Nanobody substitutions against a Zobellviridae coil containing protein

The target, a coil containing protein from unclassified Zobellviridae: MNGESIVNYLVGYANELCLVTGWDLETTTNPDNVHILFKCDNYAMGTSIDLDSAGACLMSACDMLDEVVVDFTKELKERGIEH

The starting nanobody (VHH): QVQLVESGGGLVQAGGSLRLACIASGRTSSVRYMAWFRQAPGKEREFVAAINSNGDYTYYGESVKGRFTISRDNAKNTVYLQMNRLKPEDTAVYFCAANSRDYISLSGDSTMDFWGQGTQVTVSS

Modelled complex:
Amino acid sequence: MNGESIVNYLVGYANELCLVTGWDLETTTNPDNVHILFKCDNYAMGTSIDLDSAGACLMSACDMLDEVVVDFTKELKERGIEH
Amino acid sequence: QVQLVESGGGLVQAGGSLRLACIASGRTSSVRYMAWFRQAPGKEREFVAAINSNGDYTYYGESVKGRFTISRDNAKNTVYLQMNRLKPEDTAVYFCAANSRDYISLSGDSTMDFWGQGTQVTVSS
């Protein structure tokens, strides 16, 4: 899988997560990584996914995005923001 | 096993500049994201800026965009905060923080694994 295909896959996966959560998504593509930023109200949580590592195992990259969603949900709940 | 030590704080007149540095030591291979936070008396800790592990993604809090620049030198395990056009409302204790994970809260501090002791920045009018 080339770098463009990896980025497109991960951005698509993050978009699906945002459809479920209702959050906003901001993405930035860099030479060696893609940055995925989830946003809700005045809060944000972002992750940098190395493209070489994601090319080796997309499942691990998607697992990281799932973990970010869990942790961001917890942060929002602690601040009184749900859904 | 990661220690973060800030330096460069001090007293400066409004409109002035300061450069903060934060040196990581110990198990620096665990240092991924680095960030600066600040806390003024009687206020909640506020996110200032973050930088990813290889330095090609930066993110800034709204109150500092265009005035502050975060950078890092991985050969020295150091992150910097260049603070320009300082205002009295920038007065705070500035904390360096680092995360061993590949993700970070850019609006809160619940995901940061390592914290420095902080350095005081005071901006006089």

The site combines target strands, including L37 and Y43 to S48, with a helix bearing D71 and E75. The binder's CDR3 pairs backbone to backbone with target A44 and G46 and reaches the helix, while CDR1 and CDR2 meet the strands. Numbering is sequential along each chain and follows no antibody scheme. All structures and outcomes here are computed, with nothing measured in a laboratory.

What does Y59->F in the binder's CDR2 do?

Result: The modelled interaction gets much stronger, and F59 is kept. Tyrosine rested on target L37, whereas phenylalanine only grazes L37 and T47. The gains appear elsewhere: binder L106 meets target A44, and binder S107 forms hydrogen bonds to target E75 and R79. The contacts do not explain how removing a hydroxyl brings this about.

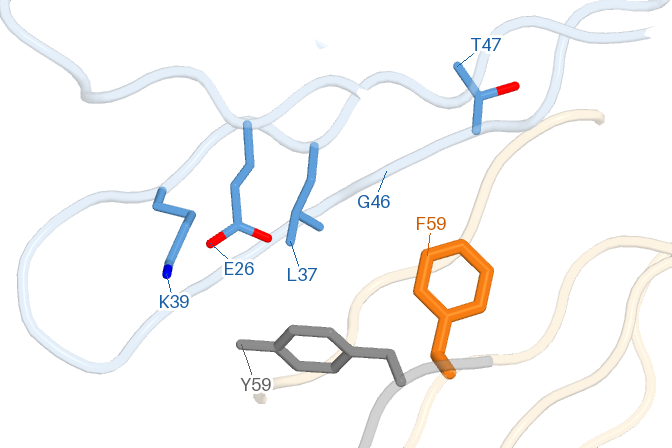
Y59->F near target L37 and T47, with the old side chain gray, the new one orange and target residues blue. The close-ups each come from a single predicted structure, whose polar contacts are dashed; only those that persist from model to model count as bonds in the text.

With F59 in place, how does S107->T in CDR3 fare?

Result: The predicted interaction strengthens, so T107 is carried forward. Like serine, threonine lies against target Y43 and hydrogen bonds to E75 and the A44 backbone. The backbone bond to target R79 goes, but binder E44 forms a salt bridge with that arginine, and binder D56 bonds to target S48. The added methyl may help hold the hydroxyl in position.

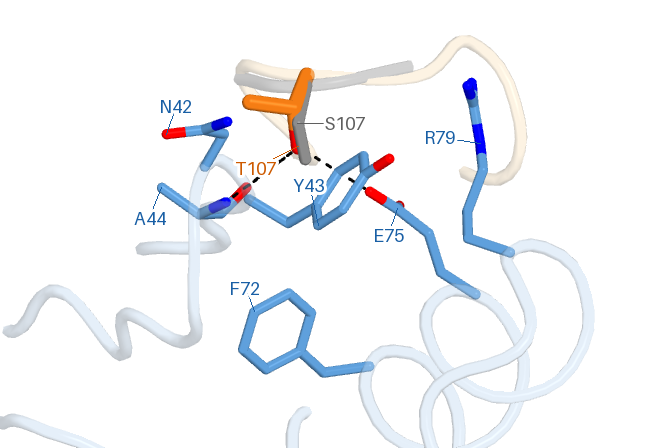
S107->T beside target Y43, A44, E75 and R79.

What follows from Y103->N in CDR3?

Result: The modelled interaction becomes much weaker, and Y103 stays. Its ring contacts target M45, M64, E67, V68 and D71. Asparagine keeps the hydrogen bond to D71 but reaches only V68 and D71, suggesting that broad packing matters beyond that bond.

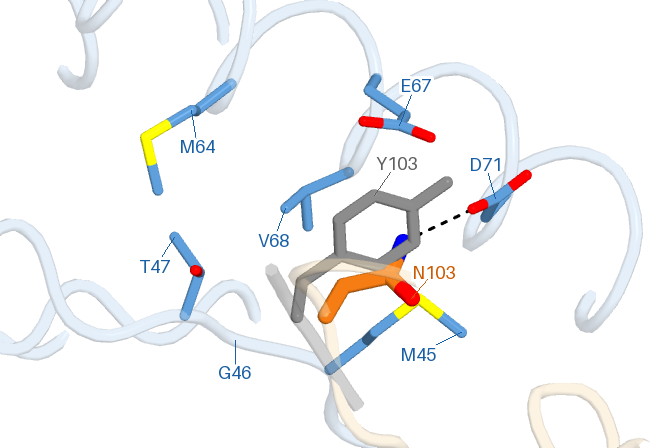
Y103->N among target M45, M64, E67, V68 and D71.

How does the design respond to Y33->R in CDR1?

Result: A much weaker interaction is predicted, and the variant is dropped. Tyrosine hydrogen bonds to the backbone of target S48. With the flexible, charged arginine, the binder cannot be placed reliably, so there are no new contacts to interpret.

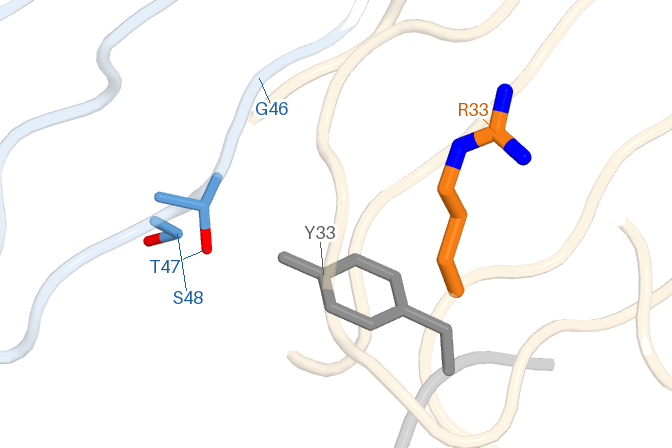
Y33->R near target G46, T47 and S48.

What is the effect of T107->L in CDR3?

Result: Leucine weakens the modelled interaction and is not kept. It still touches target Y43 but has no hydroxyl, and the bonds to target A44 and E75 disappear. Binder E44 also loses its salt bridge, and a new contact between binder S110 and target E75 apparently does not compensate.

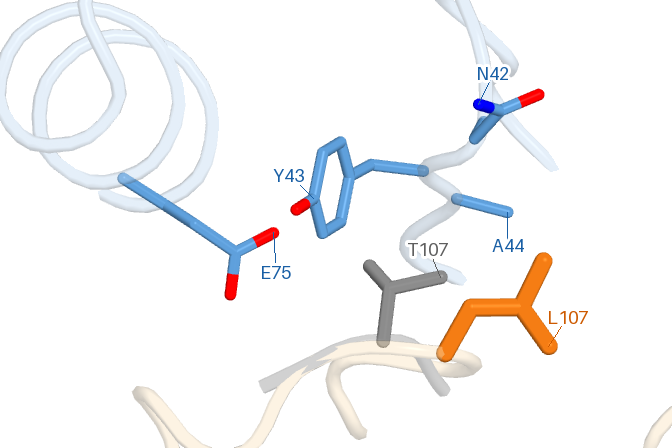
T107->L beside target Y43, A44 and E75.

What happens with Y57->F in CDR2?

Result: The modelled interaction gets stronger, and F57 joins F59 and T107 in the best design so far. The ring stays against target H35, T47 and S48 and exchanges G46 for L37. A ring without a hydroxyl may sit more comfortably beside that nonpolar leucine.

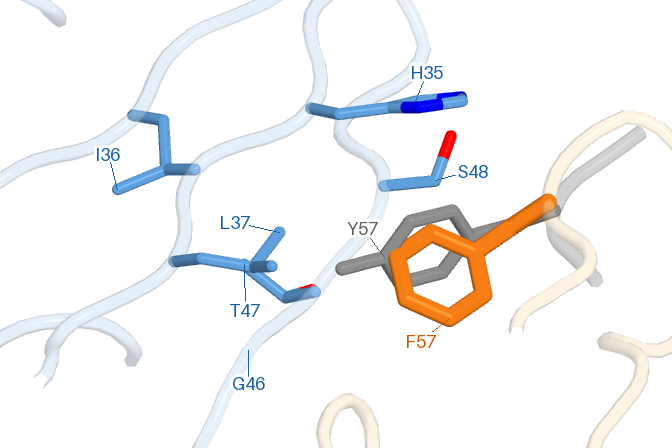
Y57->F with target H35, L37, G46, T47 and S48.

How does Y103->L in CDR3 compare with this design?

Result: The predicted interaction is much weaker, so tyrosine remains. The binder adopts a different pose, with leucine against target Y43, M45, F72 and E75 and no bond to D71. Since asparagine also fared poorly, this position seems to need the reach of a large ring.

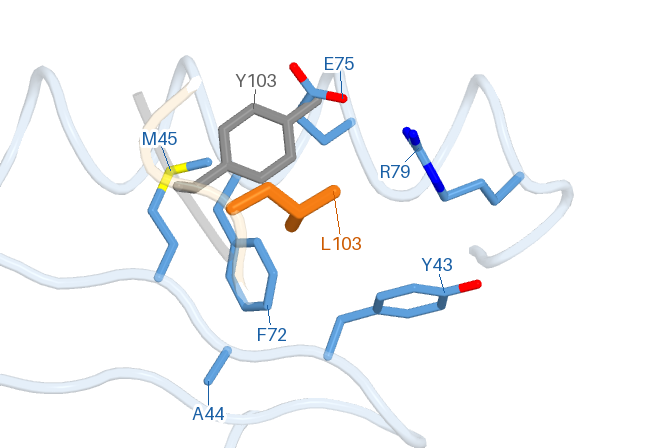
Y103->L near target Y43, M45, F72 and E75, with the old binder laid onto the new pose.

What does L106->D in CDR3 do?

Result: It greatly weakens the modelled interaction and is discarded. Leucine sits against target L37 and A44 while its backbone pairs with A44. The variant has no dependable pose, plausibly because burying a charge on this nonpolar patch is costly.

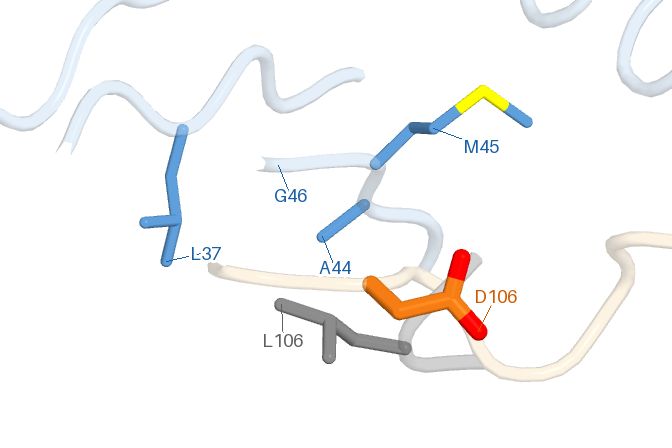
L106->D near target L37 and A44, with the variant laid onto the earlier design's pose.

How does T107->I in CDR3 turn out?

Result: The computed interaction gets much weaker, and threonine stays. Isoleucine branches like threonine and still meets target Y43, but the bonds to target A44 and E75 are lost, which points again to the hydroxyl. Binder S110 gains contact with target E75. Why isoleucine costs more than leucine is unclear from the contacts.

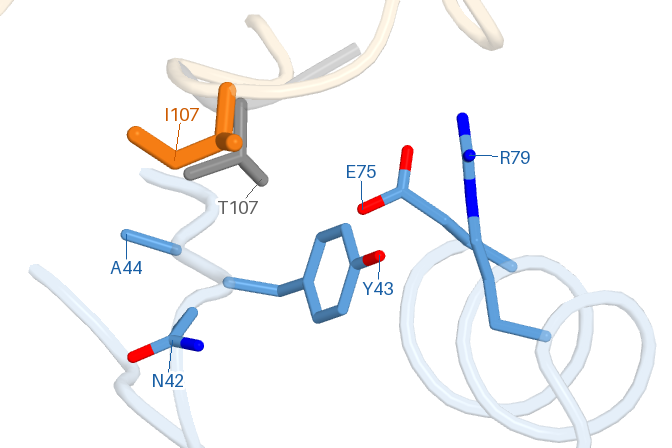
T107->I beside target Y43, A44 and E75.

And T107->W at the same position?

Result: The modelled interaction weakens, so the variant is set aside. Tryptophan spreads over target N42, Y43 and A44 and bonds to the N42 backbone. That wider contact apparently cannot replace threonine's bonds to target A44 and E75.

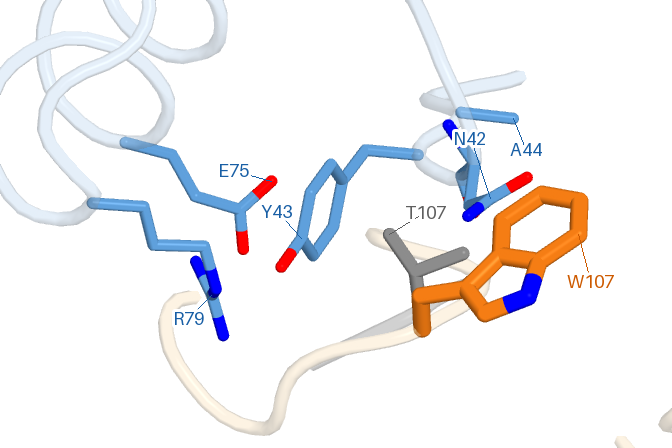
T107->W with target N42, Y43, A44 and E75.

What comes of S105->R in CDR3?

Result: The predicted interaction gets much weaker, and serine is retained. Serine hydrogen bonds to target E75. Arginine could in principle pair with that glutamate, yet no reliable pose emerges, perhaps because it is too long for the space.

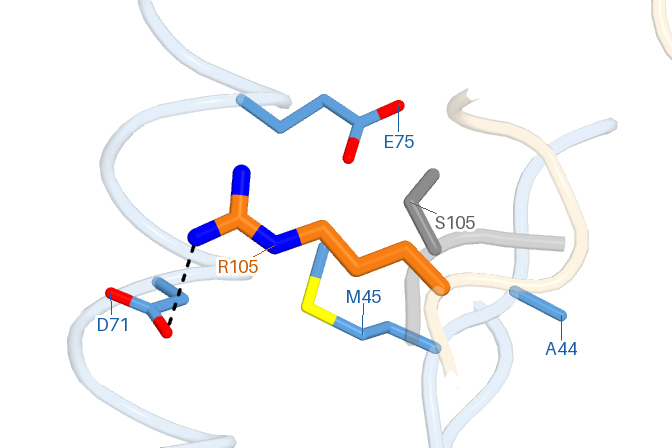
S105->R near target M45, D71 and E75.

What does F57->Q change in CDR2?

Result: Glutamine makes the modelled interaction much weaker and is rejected. Of the ring's target partners, H35, L37, T47 and S48, it keeps only S48. Binder D56 also loses its bonds to target H35 and S48, and binder F59 leaves target L37, although binder S105 now touches target M45. An aromatic ring at 57 probably helps seat the whole loop.

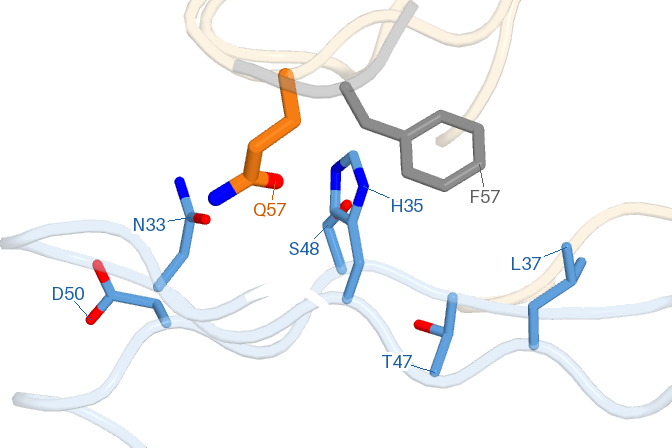
F57->Q with target H35, L37, T47 and S48.

How does T107->G in CDR3 fare?

Result: A weaker interaction is computed, leaving T107 in place. Glycine only brushes target Y43, A44 and R79 and makes neither of threonine's hydrogen bonds, while binder S110 picks up contact with target E75. Excess bulk therefore seems an insufficient explanation for the losses at 107, all of which remove the hydroxyl.

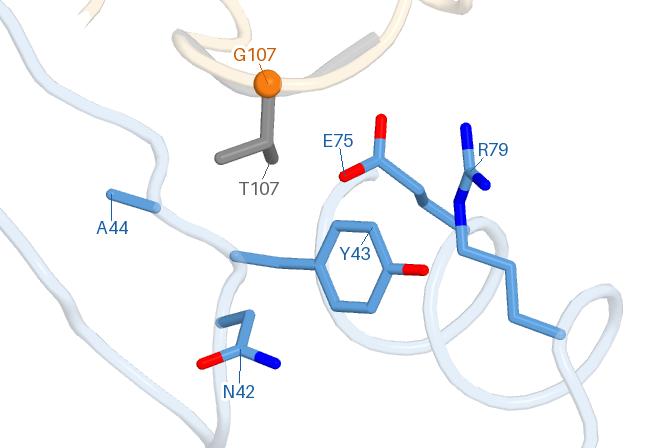
T107->G near target Y43, A44, E75 and R79.

What is the effect of S105->Y in CDR3?

Result: The modelled interaction weakens sharply, and the substitution is dropped. The bond to target E75 gives way to backbone pairing with target G46 and contact with S48. Binder F59 gains target A44, but binder D56 loses its bonds to target H35 and S48, and binder F57 loses target T47. Accommodating the ring appears to disturb CDR2.

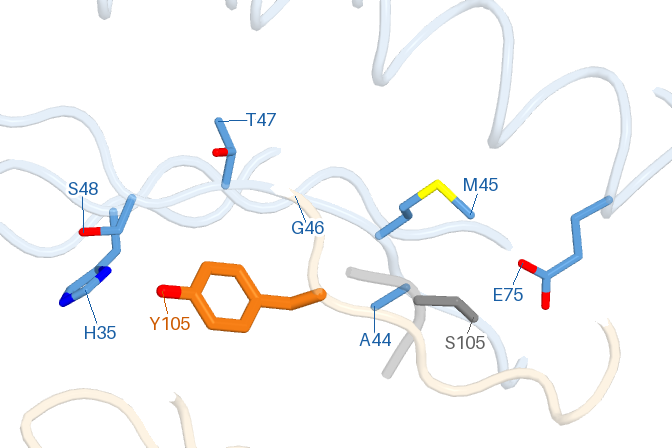
S105->Y with target G46, S48 and E75.

What about S105->K?

Result: Lysine gives a much weaker predicted interaction and is not adopted. As with arginine, the binder has no trustworthy placement. A long, positive side chain seems a poor substitute for serine's short link to target E75.

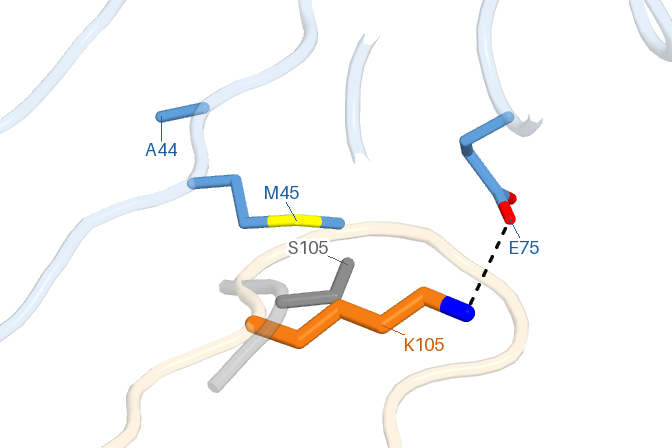
S105->K near target A44, M45 and E75.

What happens with Y33->W in CDR1?

Result: The modelled interaction is far weaker, so Y33 stays. Tryptophan only skims target T47 and S48, without the bond to the S48 backbone. Binder D56 also loses its bond to target S48, and binder F57 its contact with target L37. An aromatic ring alone appears insufficient here.

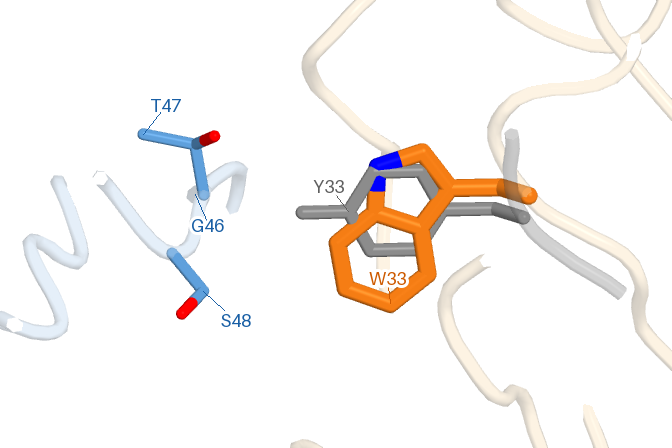
Y33->W beside target G46, T47 and S48.

How does the design respond to S105->G in CDR3?

Result: The computed interaction becomes much weaker, and serine remains. Glycine loses the bond to target E75 and lightly touches target L37, A44 and M45. The pose shifts: binder F59 reaches target K39 and A44, binder D56 bonds differently to target H35, and binder Y33 and D56 both lose target S48. With larger and smaller residues alike disfavored, serine probably offers a useful combination of size and hydroxyl.

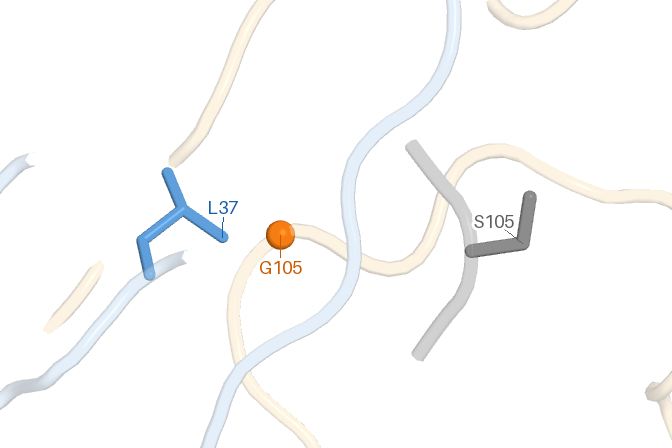
S105->G near target L37, with the old binder laid onto the new pose.

What does N52->S in CDR2 do?

Result: The modelled interaction gets weaker, and N52 is kept. In the best design so far, asparagine has only marginal contact with target S48, and serine makes no consistent target contact. So small a difference does not clearly explain the loss.

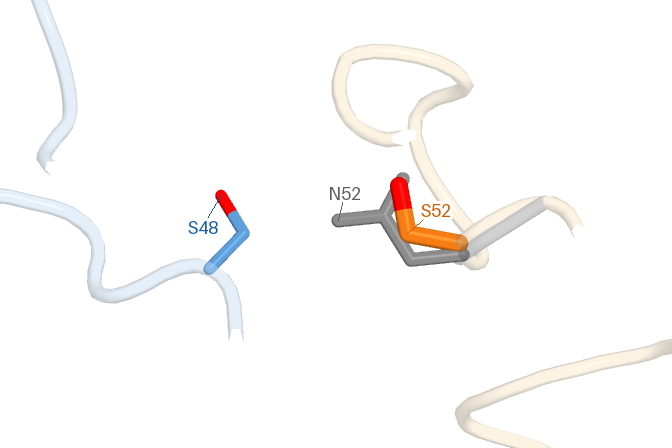
N52->S near target S48.

The best design overall carries Y59->F + S107->T + Y57->F. Its modelled interaction is much stronger than that of the starting nanobody, and its interface is predicted with confidence.

Its sequence: QVQLVESGGGLVQAGGSLRLACIASGRTSSVRYMAWFRQAPGKEREFVAAINSNGDFTFYGESVKGRFTISRDNAKNTVYLQMNRLKPEDTAVYFCAANSRDYISLTGDSTMDFWGQGTQVTVSS

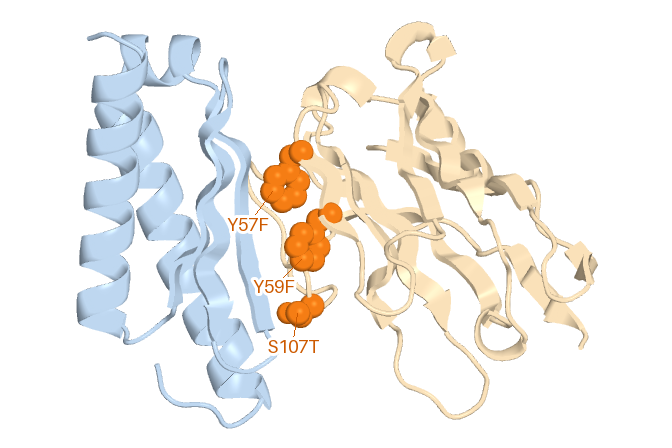
The whole final complex, with the target pale blue, the binder pale orange and the side chains of binder F57, F59 and T107 as orange spheres.

The predictions favor a CDR3 that pairs with the target strand through the backbones of binder I104 and L106 while its side chains engage the helix. They prefer tyrosine at 103 to span target M45 and the helix around V68 and D71, and nonpolar leucine at 106 against target L37 and A44. Near target E75, small hydroxyl side chains do best: serine at 105 and threonine at 107.

Over the strands, the predictions favor phenylalanine at binder 57 and 59 beside target L37, tyrosine at 33 for the target S48 backbone, and retaining binder N52. Binder D56 adds hydrogen bonds, and binder R101 forms a salt bridge with target D71, though neither was varied. The changes to avoid, by these predictions, are adding positive charge at 33 or 105, placing an acid at 106, removing the ring at 57 or 103, and giving up the hydroxyl at 33 or the compact hydroxyl side chains at 105 and 107.